Interviewer: A tryptophan with an arginine beside it marks this site on a TfoX/Sxy family protein from an Omnitrophica bacterium.

The target is: MTHKIRNLGPVSMEWLNAVGVFTLDDLKRQGAVKVYQKTKDKRFNVSLNLLYAMEAAVRNIDWRALPLAVKQELKDKVQ

The starting antibody Fv is: VH: EVQLVQSGAEVKKPGESLKISCKGSGYTFTDDNIGWVRQMPGKGLEWMGIIFPYTNIIRYSPSFQGQVTISADKSISTAYLQWSSLKASDTAMYYCAREDDDWFAFDFWGQGTLVTVSS VL: DIVMTQSPDSLAVSLGERATINCKSSQSLLDPDGSINLLAWYQQKPGQPPKLLIYWASTRASGVPDRFSGSGSGTDFTLTISSLQAEDVAVYYCQQSVELPLTFGQGTKVEIK

This is the structural model for those sequences.
């Protein structure tokens, strides 16, 4: 059964597909930070919101509910 | 038909506790979120917090963190807002509202619960 | 926190004339996809709960008359009532849902001139 990844819309999924991420399991295996860097390396116009949305998806929560401490940790890893 | 039915108006004294309810019907309760909104007399709308019933995660506005408790009982499709010790400044209209999980907007609102706190 | 600022605070418009309400956010309201503005408009008539008019900045909710339209992108948004009716006398609020805490504008009271 095909299902969208939570928090990610069609544009984000196009970016993820372009870097070899097609399913939630693919995203879990690589992790949000690595996938984010791959999308940046492809020069897609991505933002930190994509990073937060992917991490929240791995945790099966709404991206707006991601703890501030987790957001800061993610931000530090990509900057 | 989606409905949110709130408990009735309350008249309380400072220091008393209160728990008000919001019962959802006409939809699957865990598919969408429930937010609480305060409106002080003659004032605008203030978001107090939200419960994500699917994951049972609760998030508060900083202004209301530690001042109220949001909870839900999924078995009866009901969300709650409660105070352990009311203040006169808690006098207001309190709304619950459903946030559609695709639209991210409050598409259905309860009728409101007027809480009056006076000595 | 995202601050939502509406203008004007109040507005008097003759029946059948256009009413325009502006809403400005302190940050972009684009969703993680970068394609949808998470901005809603609500109408609140005296003694009633708010009612959703517009979501995603420009999409009318079910049952909302065509005279209501929303526009804008990023941080600048507009609600337009193309031909004001008597039943449109209300307070109008914009609200962002892109990050917590969710925040409302201060409201714009619309009256008949």
């Amino acid at each position: 059964m095909t299902h969208k990844i939570r928090n990610l819309g069609p544009v984000s999924m196009e970016w993820l597909n372009a870097v070899g991420v097609f399913t939630l399991d693919d995203l879990k295996r690589q992790g949000a930070v690595k996938v984010y860097q791959k999308t940046k390396d492809k020069r897609f116009n991505v933002s930190l919101n994509l990073l937060y949305a992917m991490e929240a998806a791995v945790r099966n929560i709404d991206w707006r509910a991601l703890p501030l401490a987790v957001k800061q940790e993610l931000k530090d890893k990509v900057q | 038909e989606v409905q949110l039915v709130q408990s009735g108006a309350e008249v309380k004294k400072p220091g008393e506790s209160l728990k008000i309810s919001c019962k959802g019907s006409g939809y699957t309760f865990t598919d969408d979120n429930i937010g609480w909104v305060r409106q002080m007399p003659g004032k605008g709308l203030e978001w107090m917090g939200i419960i994500f019933p699917y994951t049972n995660i609760i998030r508060y506005s900083p202004s209301f963190q530690g001042q109220v408790t949001i909870s839900a009982d999924k078995s009866i499709s009901t969300a709650y807002l409660q105070w352990s010790s009311l203040k006169a400044s808690d006098t207001a209209m309190y709304y619950c509202a459903r946030e559609d999980d695709d639209w991210f907007a409050f598409d259905f609102w309860g009728q409101g619960t007027l809480v009056t706190v006076s000595s | 926190d995202i601050v939502m600022t509406q203008s004007p605070d109040s507005l008097a418009v003759s029946l059948g004339e256009r009413a325009t309400i502006n809403c400005k956010s302190s940050q972009s309201l684009l969703d993680p996809d970068g394609s949808i503005n998470l901005l809603a408009w609500y109408q609140q008539k005296p003694g009633q709960p708010p009612k959703l008019l517009i979501y995603w900045a420009s999409t009318r909710a079910s049952g909302v008359p065509d005279r209501f339209s929303g526009s804008g992108s990023g941080t600048d948004f507009t609600l337009t009532i193309s031909s004001l009716q008597a039943e449109d006398v209300a307070v109008y609020y914009c609200q962002q849902s892109v990050e917590l805490p969710l925040t409302f504008g201060q409201g714009t009271k619309v009256e008949i001139k």

How do they meet?

Designer: Every structure here is predicted, and each verdict on binding comes from those models rather than from measurement. Binder residues carry HC or LC, for heavy or light chain, numbered sequentially along each. Target W63 lies against HC F104, LC P32 and LC L38, while target R64 forms a salt bridge with HC E99.

Interviewer: What does HC F104→L do in CDR-H3?

Designer: Computed binding holds level. Leucine rests against target W63 and R64 as phenylalanine does, suggesting the ring is dispensable here. The parent sequence, meaning the best so far, stays unchanged.

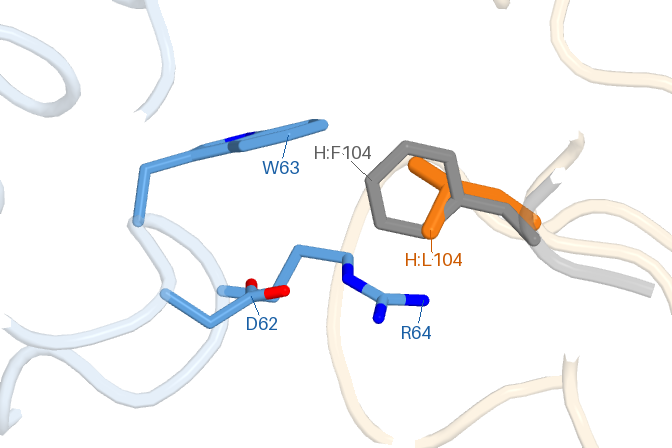
HC F104→L near target D62, W63 and R64, with the old side chain gray, the new one orange and target residues blue. These views use one predicted model apiece and draw its polar contacts as dashes; a bond that most other predictions lack is treated as absent in the text.

Interviewer: And LC L38→F, in CDR-L1?

Designer: Computed binding goes down sharply. Leucine sits against target W63, whereas phenylalanine only grazes it, perhaps because the rigid ring fits poorly. Leucine stays.

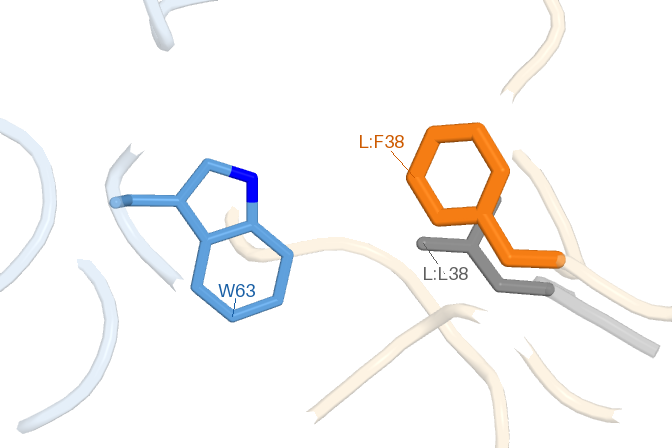
LC L38→F beside target W63.

Interviewer: How about HC R59→Y, in CDR-H2?

Designer: That takes computed binding down. Arginine hydrogen-bonds to the backbone of target A65, while tyrosine finds no lasting contact. The long, flexible donor seems useful, and is retained.

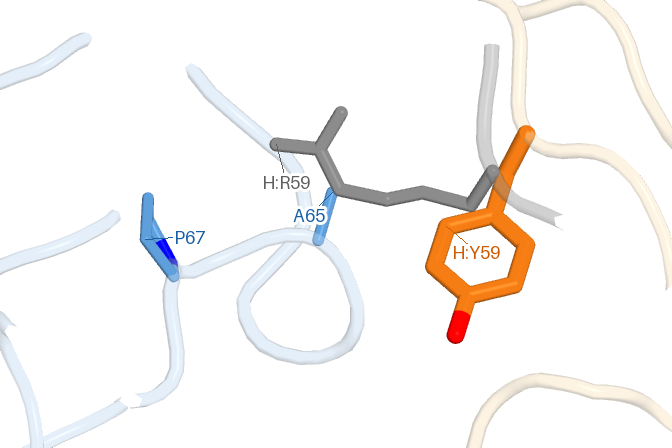
HC R59→Y with target A65 and P67.

Interviewer: In the same loop, what comes of HC Y54→R with HC T55→Q?

Designer: Computed binding goes up, and both enter the parent sequence. HC 54 loses its faint touch on target R6 and N60. HC 55 still brushes target N60 and I61, and now R6 too. These marginal contacts don't explain the gain, and neither substitution can be credited alone.

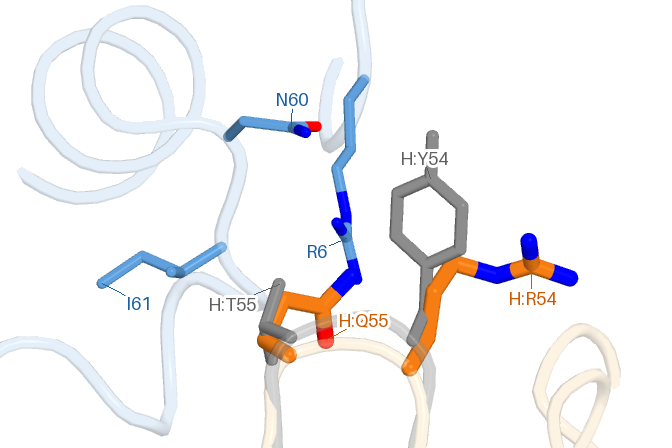
HC Y54→R and HC T55→Q near target R6, N60 and I61.

Interviewer: What about LC P32→W with LC D33→W, in CDR-L1?

Designer: Down goes computed binding, so neither is kept. Proline lies against target N49, A53 and W63, and tryptophan adds target N7 and L50. At LC 33, however, aspartate's hydrogen bonds to target S12 and the backbone of G9, V11 and S12 vanish. A carboxylate suits the free backbone amides at a helix's start, and extra packing may not replace that.

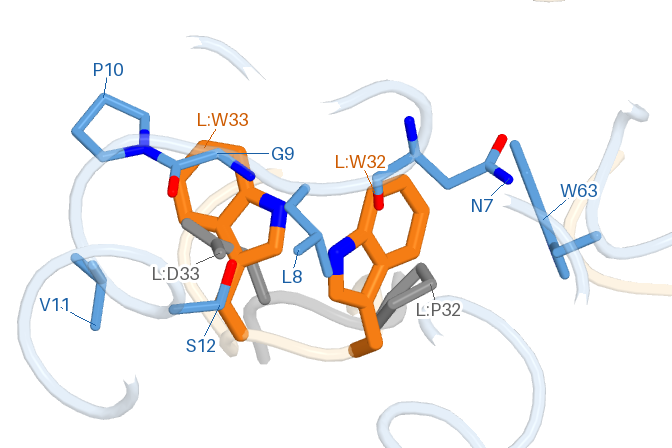
LC P32→W and LC D33→W with target N7 through S12 and W63.

Interviewer: Suppose LC L38→I comes with LC L100→Q, in CDR-L3?

Designer: Computed binding goes far down, and the pair is dropped. The leucines lie against target W63 and R64 respectively. The variant has no reliable placement, so disrupted hydrophobic packing is only a guess.

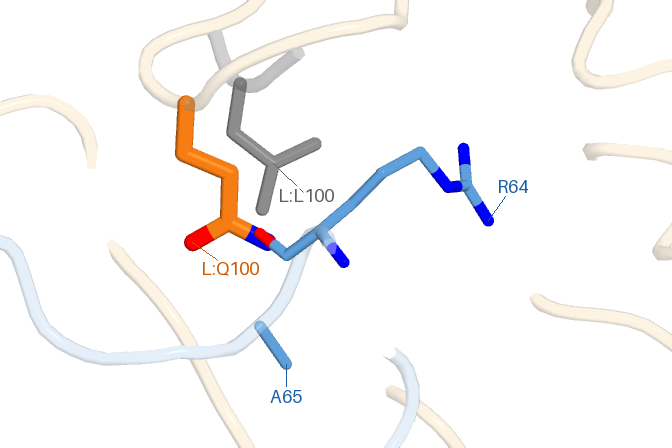
LC L100→Q near target R64 and A65.

Interviewer: How do LC L30→I and LC P32→I fare?

Designer: Computed binding is about the same, and the parent sequence stands. LC 30 loses a glancing contact with target N49. At LC 32, isoleucine keeps target N49 and trades A53 and W63 for L50, apparently a tolerable exchange of nonpolar contacts.

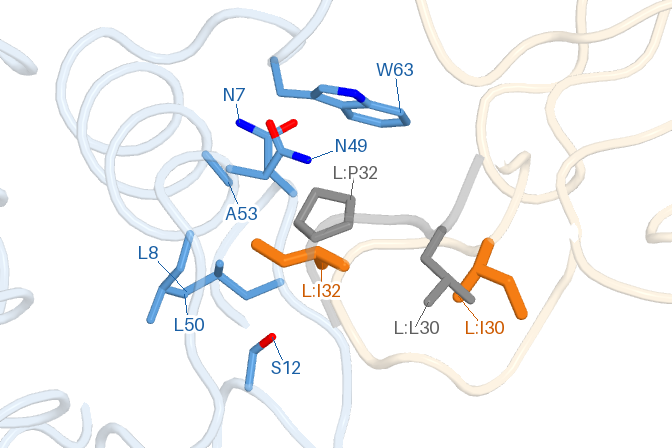
LC L30→I and LC P32→I with target residues including N49, L50, A53 and W63.

Interviewer: And LC L30→I with LC L102→Y, in CDR-L3?

Designer: This step sends computed binding steeply down and is discarded. The original leucines only skim target N49 and R64 respectively, and the variant cannot be placed confidently. Since LC L30→I is tolerated in the previous pairing, tyrosine crowding target R64 is plausible, though unproven.

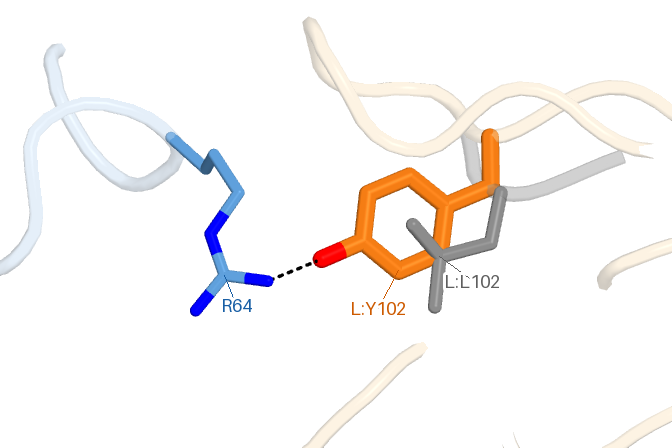
LC L102→Y beside target R64.

Interviewer: What happens with HC D100→H in CDR-H3 and LC I36→K in CDR-L1?

Designer: Computed binding goes up, and both join the parent sequence. Neither position touches the target steadily, before or after. Elsewhere, HC D101 is no longer close to the like charge of target D62, although HC R54 now approaches target R6. An indirect electrostatic benefit is possible, but the cause is unclear.

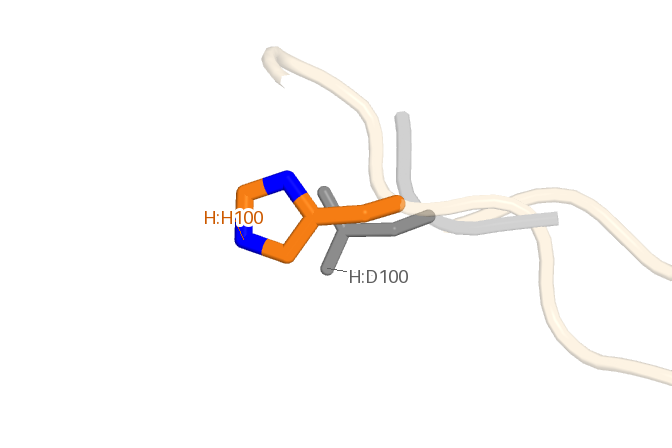
HC D100→H, with no target residue close enough to draw.

Interviewer: What of HC F52→Y, in CDR-H2, with HC F104→L?

Designer: Together they bring computed binding down and are left behind. Tyrosine keeps phenylalanine's packing on target D62 and A65, adding hydrogen bonds to D62 and R64, while leucine preserves contact with target W63 and R64. The contacts don't explain the decline, though burying a hydroxyl can cost more than its bonds repay.

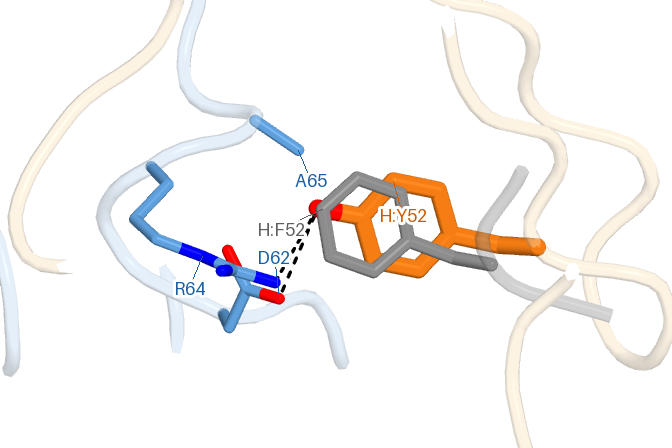
HC F52→Y with target D62, R64 and A65.

Interviewer: Where does HC Q55→Y with LC P32→W lead?

Designer: Computed binding goes down heavily, so the parent sequence stays. Tyrosine replaces glutamine's light touches with a hydrogen bond to target R6 and packing on N60 through D62. Tryptophan adds target N7, L8 and L50. Yet LC D33 loses its hold on target G9, so the added bulk may disturb that neighboring anchor.

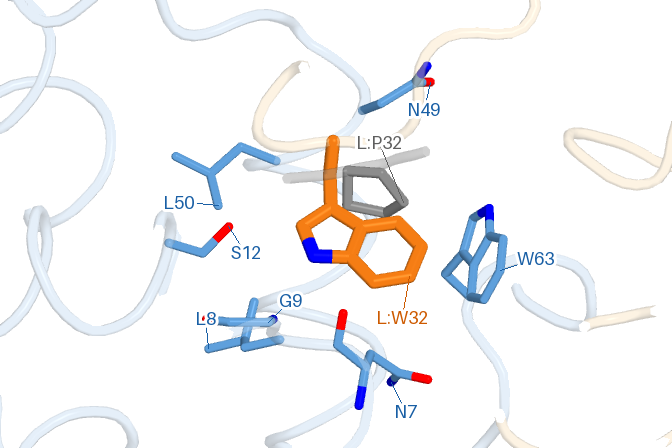
LC P32→W among target residues including N7, L8, G9 and W63.

Interviewer: And HC Q55→T with HC E99→D, in CDR-H3?

Designer: Computed binding goes a long way down, and neither is adopted. No dependable bound arrangement emerges. Threonine occupies HC 55 in the starting design, so suspicion falls on shortening the glutamate that pairs with target R64, though this step doesn't isolate it.

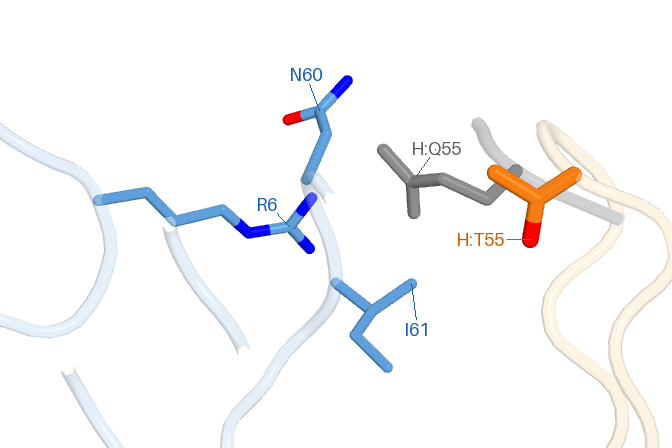
HC Q55→T near target R6, N60 and I61.

Interviewer: How about HC N33→D, in CDR-H1, with HC E99→Y?

Designer: Again computed binding goes sharply down, leaving the parent sequence intact. The variant's placement is uncertain. Tyrosine removes the charge facing target R64, and an acid at HC 33, where asparagine only grazes that arginine, apparently cannot compensate.

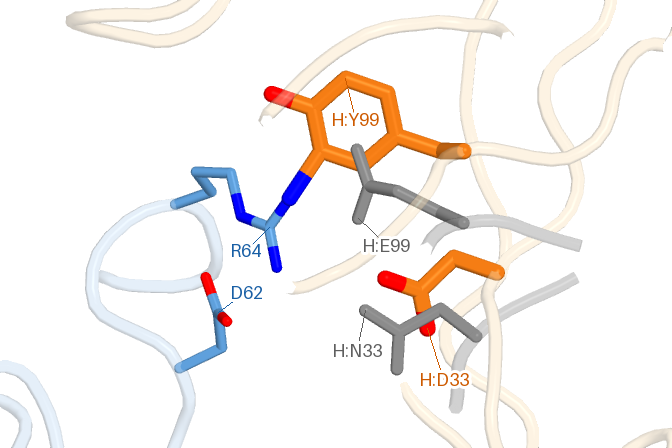
HC N33→D and HC E99→Y with target D62 and R64.

Interviewer: What does HC Q55→D do alone?

Designer: It moves computed binding up and enters the parent sequence. Where glutamine merely brushes the surface, aspartate forms a salt bridge with target R6, rests on I61 and hydrogen-bonds to the D62 backbone. A short acid seems well matched here. HC R54 and HC I57 also gain packing, although LC V98 loses a backbone hydrogen bond to target W63.

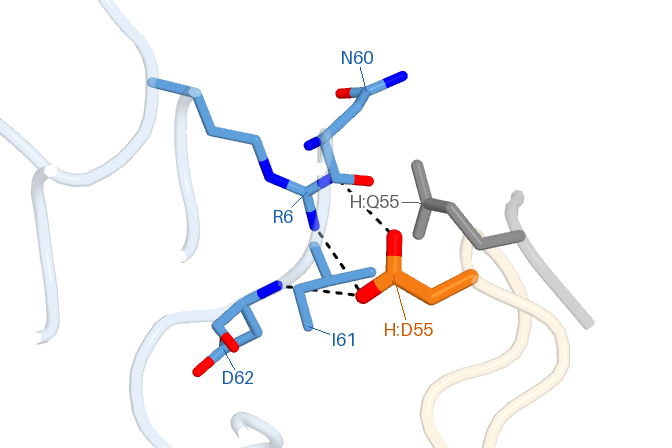
HC Q55→D with target R6, N60, I61 and D62.

Interviewer: And HC D55→N with HC E99→D?

Designer: Computed binding goes down greatly, and both are set aside. Asparagine reduces the salt bridge with target R6 to a hydrogen bond, and bonds to the backbone of target N60 instead of D62. HC D99 still pairs with target R64. Lost charge, shorter reach or both could be responsible.

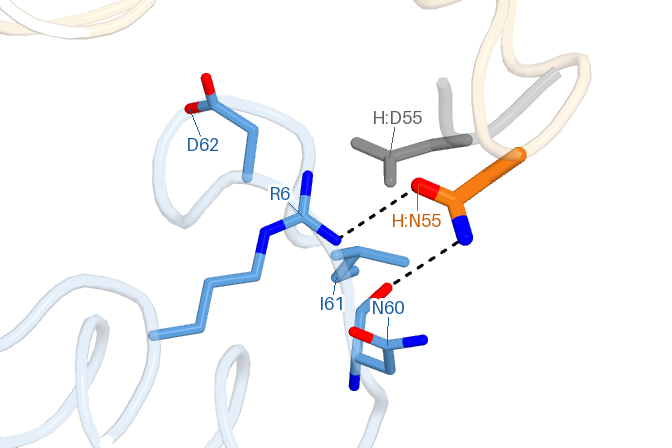
HC D55→N with target R6, N60, I61 and D62.

Interviewer: Which design comes out best overall?

Designer: The one carrying HC Y54→R, HC T55→D, HC D100→H and LC I36→K. Its computed binding is far above the start's, and its interface is confidently predicted.

Its sequence is: VH: EVQLVQSGAEVKKPGESLKISCKGSGYTFTDDNIGWVRQMPGKGLEWMGIIFPRDNIIRYSPSFQGQVTISADKSISTAYLQWSSLKASDTAMYYCAREHDDWFAFDFWGQGTLVTVSS VL: DIVMTQSPDSLAVSLGERATINCKSSQSLLDPDGSKNLLAWYQQKPGQPPKLLIYWASTRASGVPDRFSGSGSGTDFTLTISSLQAEDVAVYYCQQSVELPLTFGQGTKVEIK

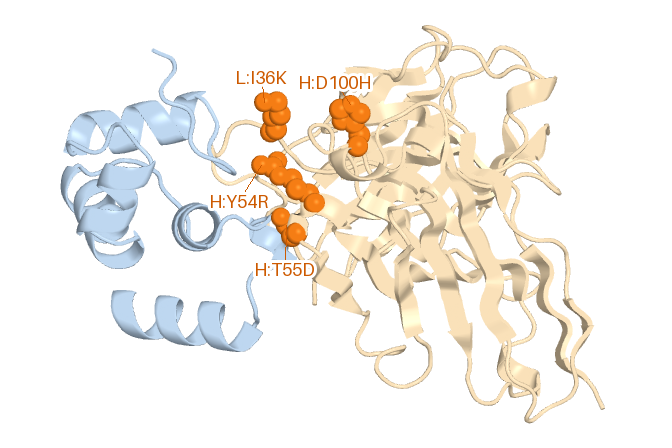
The whole final complex, with the target pale blue, the binder pale orange and side chains that differ from the start as orange spheres.

Interviewer: So what does this target want from a binder?

Designer: The predictions favor a nonpolar center with well-placed acids around it. Target W63 takes leucine at LC 38, with a modest side chain at LC 32 and a hydrophobic one at HC 104. Target R64 takes glutamate at HC 99 and packing from LC L100. Aspartate suits HC 55, facing target R6, and LC 33, facing the target backbone around G9 to S12. HC R59 supplies a hydrogen bond to target A65.

The predictions disfavor phenylalanine at LC 38 and tyrosine at HC 59. On the weaker evidence of paired substitutions, they also argue against altering HC E99, placing tryptophan at LC 32 or 33, and adding tyrosine near target R64, even where larger side chains make more contacts.